Designing a nanobody against SRP19

The target is the signal recognition particle 19 kDa protein (SRP19) from Thermococci, or possibly one domain of it. Its site spans helix, strand and loop, mixing hydrophobic and charged side chains.

Target sequence: MGRFVVWPSELDSRLSRKYGRIVPRSIAVESPRVEEIVRAAEELKFKVIRVEEDKLNPRLSGIDEELRTFGMIVLESPYGKSKSLKLIAQKIREFRRRSA

Starting nanobody: QVQLVESGGGLVQPGRSLRLSCAASGYPVSNLPSAWYRQAPGKQRELVASISILGNTEYADSVKGRFTISRDNGKNTVYLQMNSLKPEDTAVYYCNVADGEYWGQGTQVTVSS

A model of the two together, with the target as the first chain:
């Protein structure tokens, strides 16, 4: 079990890796919201430890206001951070397909 | 920093009810998972009930159907409603948030026949 911080920008397809995207763009999702990440994590049976809605990823300092996403989530997962983010992104894509 | 203050414990007869409260300060409980644990003398601390950020609940088998965890975000407070109390429920009850990061000091519940 590993505990790590997740920023929405880390799986956001609108952002480059320079601004902190970790998930490959082909798997990433556009403008992921904190509530979507929390829902995905809970459905994957990850532990959601804490949400800090007002925090801004320091990597987004100086970015256009439209691309600034707030929120920080602390998760615990049986996987490493990179794999966990890919699974979360895939789950969010599933949610969005069901709502379309 | 999160501070937690439990209240509502006491001595009651079997079959009666108690409601425990856990007042949180320093952070909104809507953004934290919450749980109640208990510890009887000579035993390990055990999970009684938990509620996730999204409101999903879990209960120990020994309390299912009798205990209910809930959260009031407006009062920043977590509750444990304990119905049909048994002598086996006697323990110190602890409020916890953030999956073990913050703990209250505990409140004693004694169910005496």
């Amino acid at each position: 079990m590993g505990r790590f911080v997740v920023w929405p920008s880390e799986l956001d397809s609108r952002l480059s890796r320079k601004y902190g995207r970790i998930v490959p763009r082909s798997i990433a999702v556009e403008s992921p919201r904190v509530e979507e990440i929390v829902r995905a994590a809970e459905e994957l049976k990850f532990k959601v430890i804490r949400v800090e809605e007002d925090k801004l990823n320091p990597r987004l300092s100086g970015i256009d206001e439209e691309l600034r996403t707030f929120g920080m989530i602390v998760l615990e997962s049986p996987y490493g951070k990179s794999k966990s983010l890919k699974l979360i992104a895939q789950k969010i894509r599933e949610f969005r397909r069901r709502s379309a | 920093q999160v501070q937690l203050v439990e209240s509502g414990g006491g001595l009651v007869q079997p079959g009666r009810s108690l409601r425990l409260s856990c007042a949180a300060s320093g952070y909104p409980v809507s953004n934290l998972p919450s749980a109640w644990y208990r510890q009887a003398p000579g035993k390990q601390r055990e999970l009684v009930a938990s509620i996730s950020i999204l409101g999903n609940t879990e209960y120990a088998d020994s309390v299912k159907g009798r205990f209910t965890i809930s959260r009031d975000n407006g009062k920043n407070t977590v509750y444990l409603q304990m119905n049909s109390l048994k002598p086996e429920d006697t323990a110190v009850y602890y409020c916890n948030v953030a999956d073990g990061e913050y703990w209250g000091q505990g409140t004693q519940v004694t169910v005496s026949s």

All structures and binding changes here are computational predictions, not observations. Numbering is sequential along each chain, rather than by an antibody scheme. Every substitution is made in the binder, starting from the parent, the best design so far.

Q: Binder N31 pairs backbones with target V51, and binder S52 hydrogen-bonds to target E42. What do N31W and S52H do?

A: The design ranks far lower than the parent and has no reliable pose. Either larger side chain may crowd the interface.

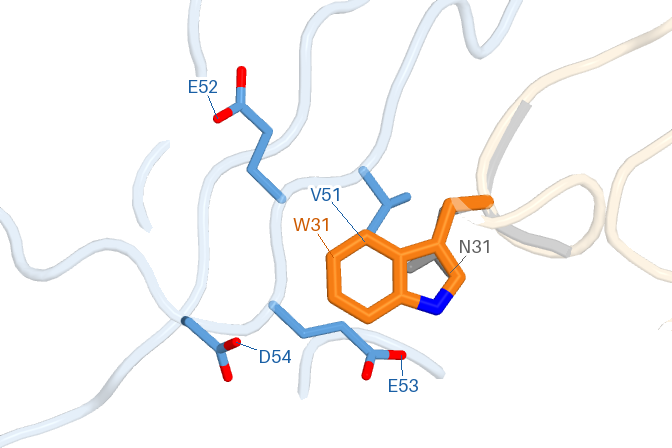
N31W near target V51 and E53, with the old side chain gray, the new orange and target residues blue. Throughout, dashed lines are the polar contacts of just the one model drawn; some don't hold up in repeat predictions, and the text doesn't count them.

Q: What about Y27F, where the tyrosine lies against target R50 and E52 and hydrogen-bonds to the V51 backbone?

A: Predicted binding is far worse, and the binder's placement is uncertain. Only a hydroxyl is removed, suggesting that its hydrogen bond matters.

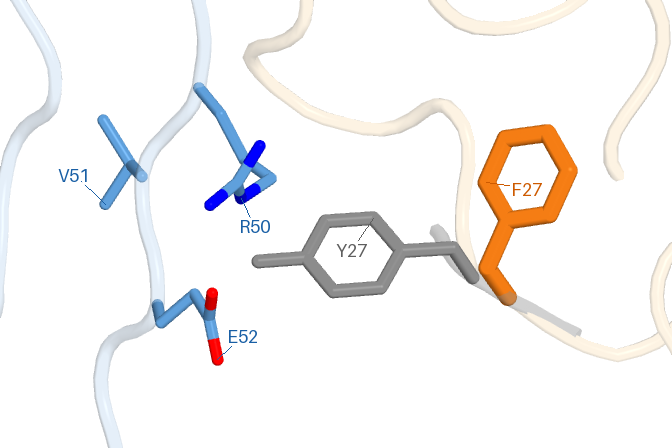
Y27F beside target R50, V51 and E52.

Q: N31H changes the residue touching target V51, while L54F replaces a leucine against target V38, R39 and E42. How do they fare?

A: They rank far lower, with no convincing pose. Either ring might fit poorly.

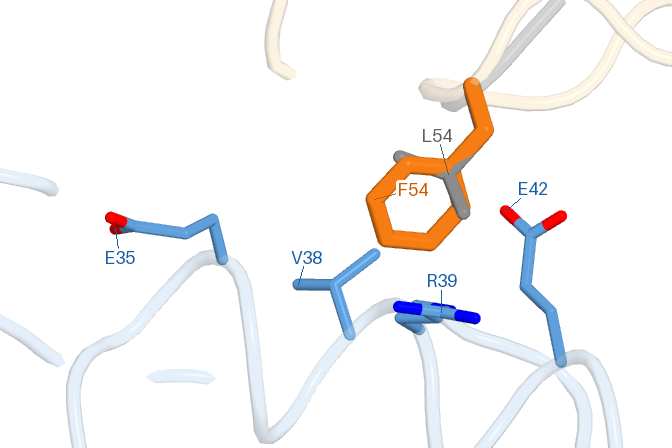
L54F with target V38, R39 and E42.

Q: Binder L32 rests on target R50, and binder N56 hydrogen-bonds to target E42. What follows from L32N and N56D?

A: The design is predicted to bind far worse, and no clear pose emerges. Lost hydrophobic packing or a negative charge beside target E42 could be responsible.

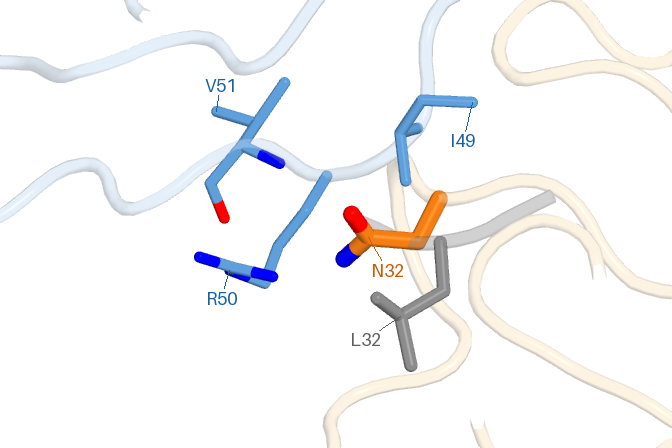
L32N near target I49, R50 and V51.

Q: What happens with N31L, at the contact with target V51, and L54A, which trims the leucine against target V38, R39 and E42?

A: This design ranks higher and becomes the parent. Binder L31 keeps the backbone bond and also reaches target E53, while binder A54 retains a backbone bond to target E42. Binder I53 gains contact with target R50 as binder E101 loses its salt bridge there. Better packing may explain the gain, but neither substitution is tested alone.

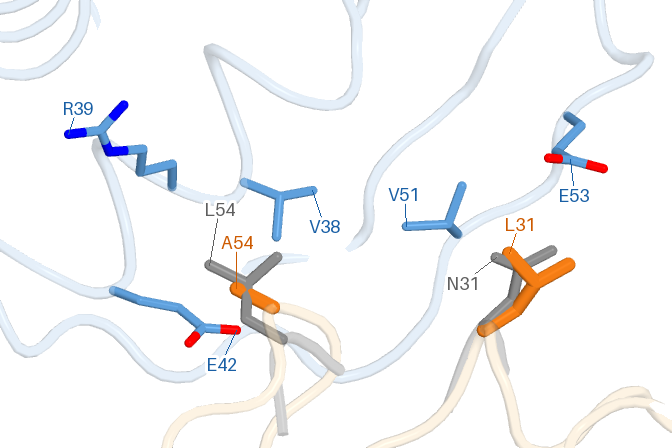
N31L and L54A with target V38, R39, E42, V51 and E53.

Q: Binder L31 now touches target V51 and E53. What does L31R do?

A: It ranks far lower, without a dependable pose. Despite the acidic residues nearby, arginine may be too long or too polar here.

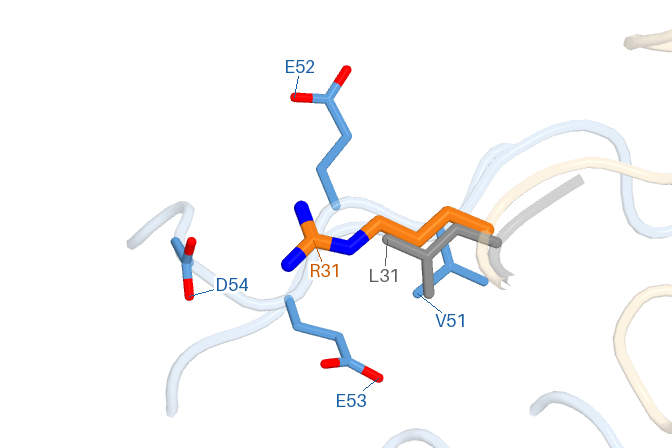
L31R beside target V51, E52, E53 and D54.

Q: Binder Y27 contacts target R50 and V51, and binder A54 bonds through its backbone to target E42. How do Y27N and A54H compare?

A: Predicted binding is much worse, with the pose unresolved. Asparagine is probably too short to replace tyrosine, though the histidine may also cost something.

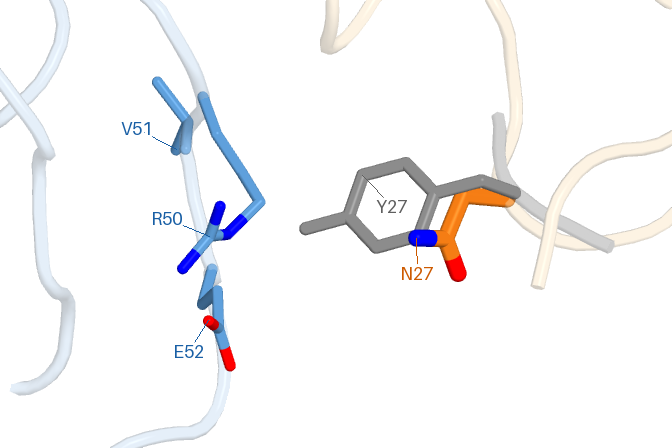
Y27N near target R50, V51 and E52.

Q: What if Y27R replaces that same tyrosine while A98N changes an alanine that grazes target I49?

A: The design ranks far lower and cannot be placed reliably. Repulsion between the new arginine and target R50 is one possible cause.

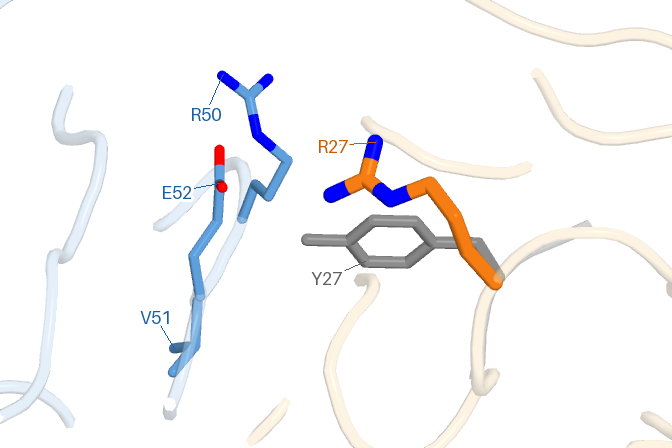
Y27R with target R50, V51 and E52.

Q: Binder L31 meets target V51 and E53, and binder L32 meets target R50. What comes of L31Y and L32F?

A: The pair ranks lower. Both rings keep those contacts, and binder Y31 adds packing on target E52 and a bond to the E53 backbone. However, binder Y27 loses target R50 and V51, and binder D99 leaves target I49. These losses seem to outweigh the local gains.

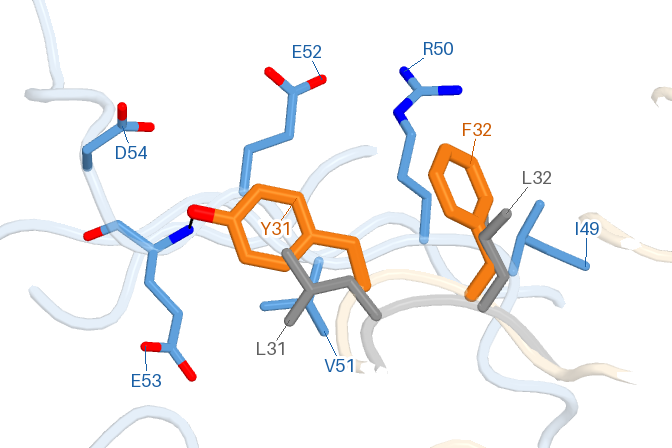
L31Y and L32F along target I49 through D54.

Q: How does Y27L, at the contact with target R50 and V51, combine with L31R, at target V51 and E53?

A: It is predicted to bind far worse, with no trustworthy pose. L31R already ranks far lower alone, so the effect of Y27L is unclear.

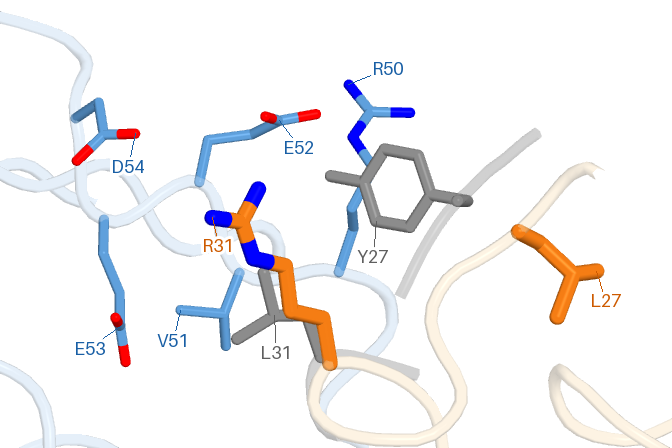
L31R and Y27L along target R50 through D54.

Q: Binder S52 hydrogen-bonds to target E42, and binder E101 just brushes target R3. What do S52E and E101R do?

A: They rank far lower and leave the pose undetermined. Each puts like charges near one another, which probably hurts.

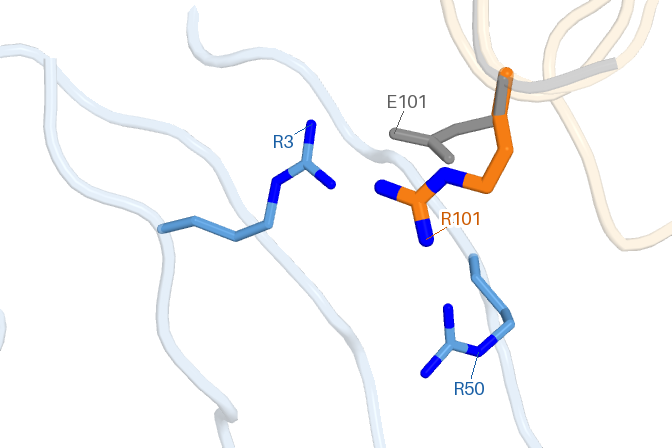
E101R near target R3 and R50.

Q: Binder P28 has no lasting target contact, while binder L32 lies on target R50. What about P28R with L32I?

A: The design ranks far higher and is the new parent. In a shifted pose, binder R28 forms a salt bridge with target E53, and binder I32 touches target V48, R50 and V51. Binder I53 gains target E42, and binder A98 and E101 gain target I49. Together these apparently outweigh losing the packing of binder Y27 and the bonds from Y27 and L31 to target V51.

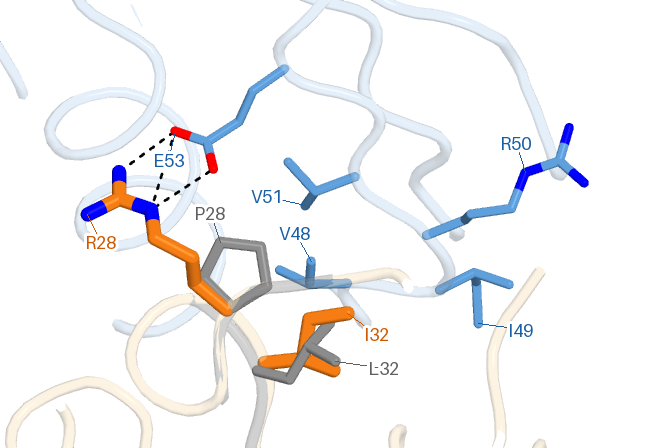
L32I and P28R with target V48, R50, V51 and E53.

Q: R28P and A54L restore starting residues where arginine pairs with target E53 and alanine bonds to target E42. What results?

A: Predicted binding is far worse. The pose shifts, restoring the bonds to target V51 and the packing of binder L54. The salt bridge disappears, along with contacts gained by binder I32, I53 and A98. This suggests that L32I needs one or both of the replaced residues to give its full benefit.

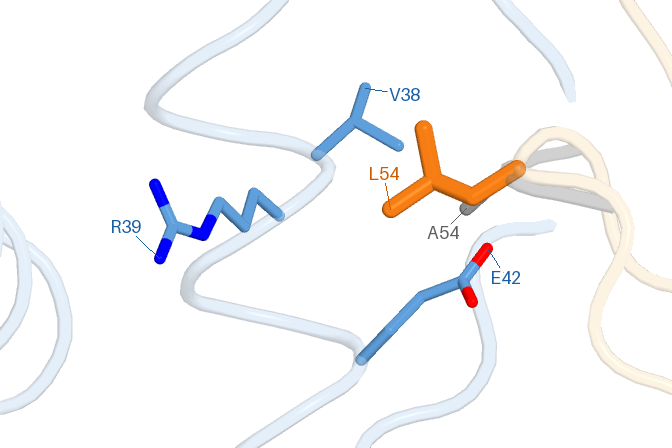
A54L beside target V38, R39 and E42.

Q: Binder P33 skims target E42 and V48, and binder Y102 hydrogen-bonds to the target I49 backbone. How do P33A and Y102N fare?

A: They rank far lower, with no settled pose. Asparagine may not reach the tyrosine's partner, though P33A could contribute.

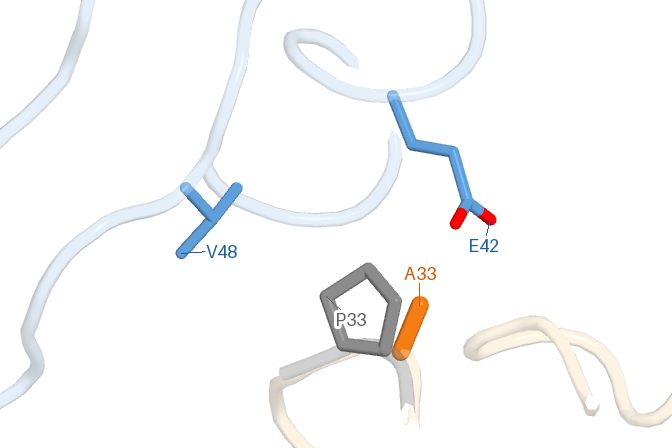
P33A near target E42 and V48.

Q: In this parent, binder L31 sits among target E35, V38, V51 and E53. What does L31F do?

A: The design is expected to bind far worse, and its placement is unclear. A rigid ring may not fit the space leucine occupies.

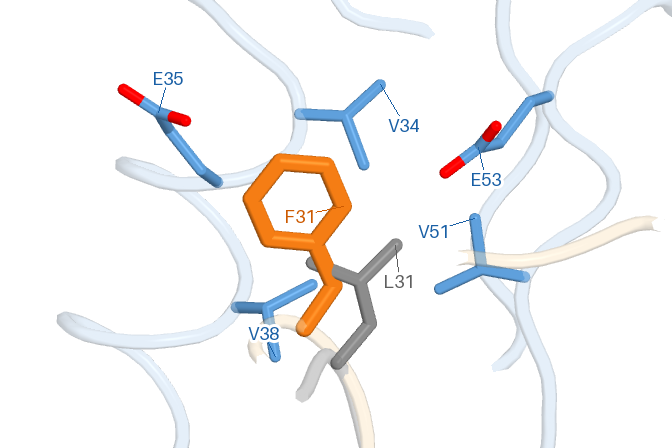
L31F among target E35, V38, V51 and E53.

Q: What follows when R28Y replaces the arginine paired with target E53 and Y102L replaces the tyrosine bonded to target I49?

A: The design ranks far lower and lacks a reliable pose. A likely reason is that neither new side chain can reproduce the old interaction.

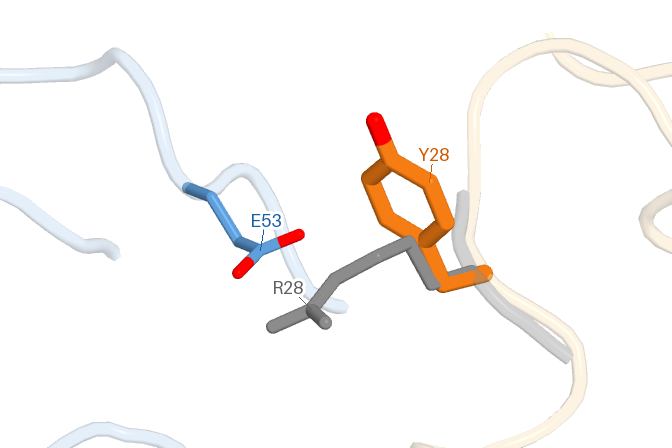
R28Y beside target E53.

Q: What about P33L, where proline makes only glancing contact with target E42 and V48?

A: It ranks higher and becomes the parent. Binder L33 lies against target K47 and I49 and pairs backbones with I49. Unlike proline, leucine has a backbone NH to donate. So does alanine, so side-chain packing or the retained binder Y102 may also matter. The pose shifts again: binder Y27 and L31 regain their bonds to target V51, while binder R28, I32 and I53 each lose some packing.

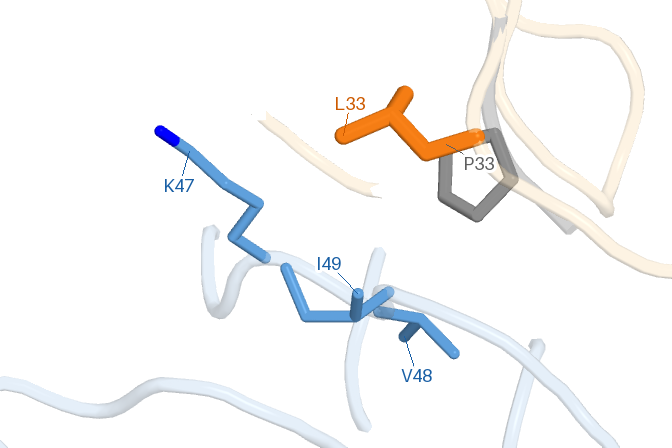
P33L with target K47, V48 and I49.

Q: Binder L31 contacts target V51 and E53, and binder S52 hydrogen-bonds to target E42. How do L31F and S52N compare?

A: Predicted binding is far worse. Binder F31 keeps leucine's contacts, but binder N52 merely touches target E42, and binder N56 loses its bond there too. That disrupted network is a plausible cause, although L31F alone also ranks far lower in the earlier parent.

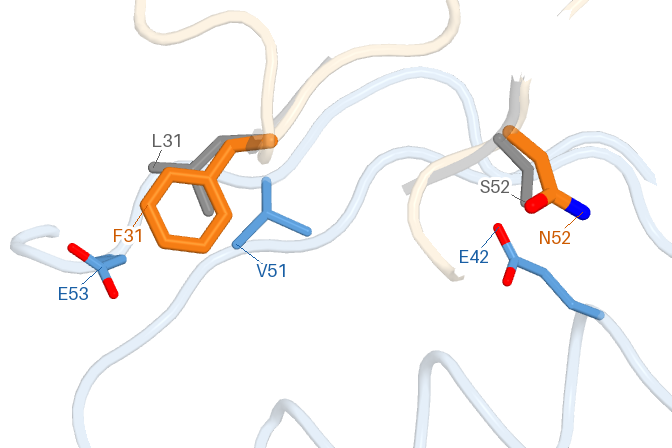
L31F and S52N with target E42, V51 and E53.

The best design carries P28R, N31L, L32I, P33L and L54A. It ranks far higher than the start and has a confidently predicted interface.

Final sequence: QVQLVESGGGLVQPGRSLRLSCAASGYRVSLILSAWYRQAPGKQRELVASISIAGNTEYADSVKGRFTISRDNGKNTVYLQMNSLKPEDTAVYYCNVADGEYWGQGTQVTVSS

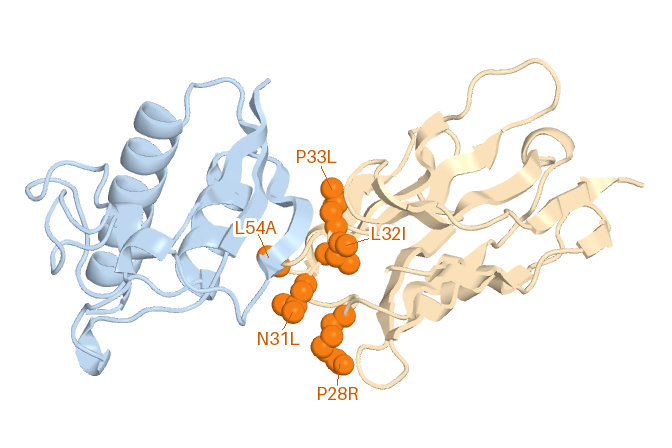
The final complex, with the target pale blue, the binder pale orange and side chains changed from the start as orange spheres.

The predictions favor a binder whose CDR1 follows the target strand from K47 to V51. Binder L31 and L33 supply backbone hydrogen bonds and aliphatic packing, I32 rests on target R50, and binder Y27 offers its hydroxyl to target V51. Arginine is favored at binder position 28, although its effect is never isolated and it is not a main final contact.

In CDR2, they favor small polar S52 and N56 and compact A54 around target E42, with hydrophobic binder I53 against target V38, V48 and R50. In CDR3, binder D99, never varied, forms salt bridges with target R3 and K47. The predictions disfavor replacing binder Y27 or putting rings or arginine at 31. On the weaker evidence of paired substitutions, they also disfavor bulk at binder 52 or 54 and acidic side chains facing target E42.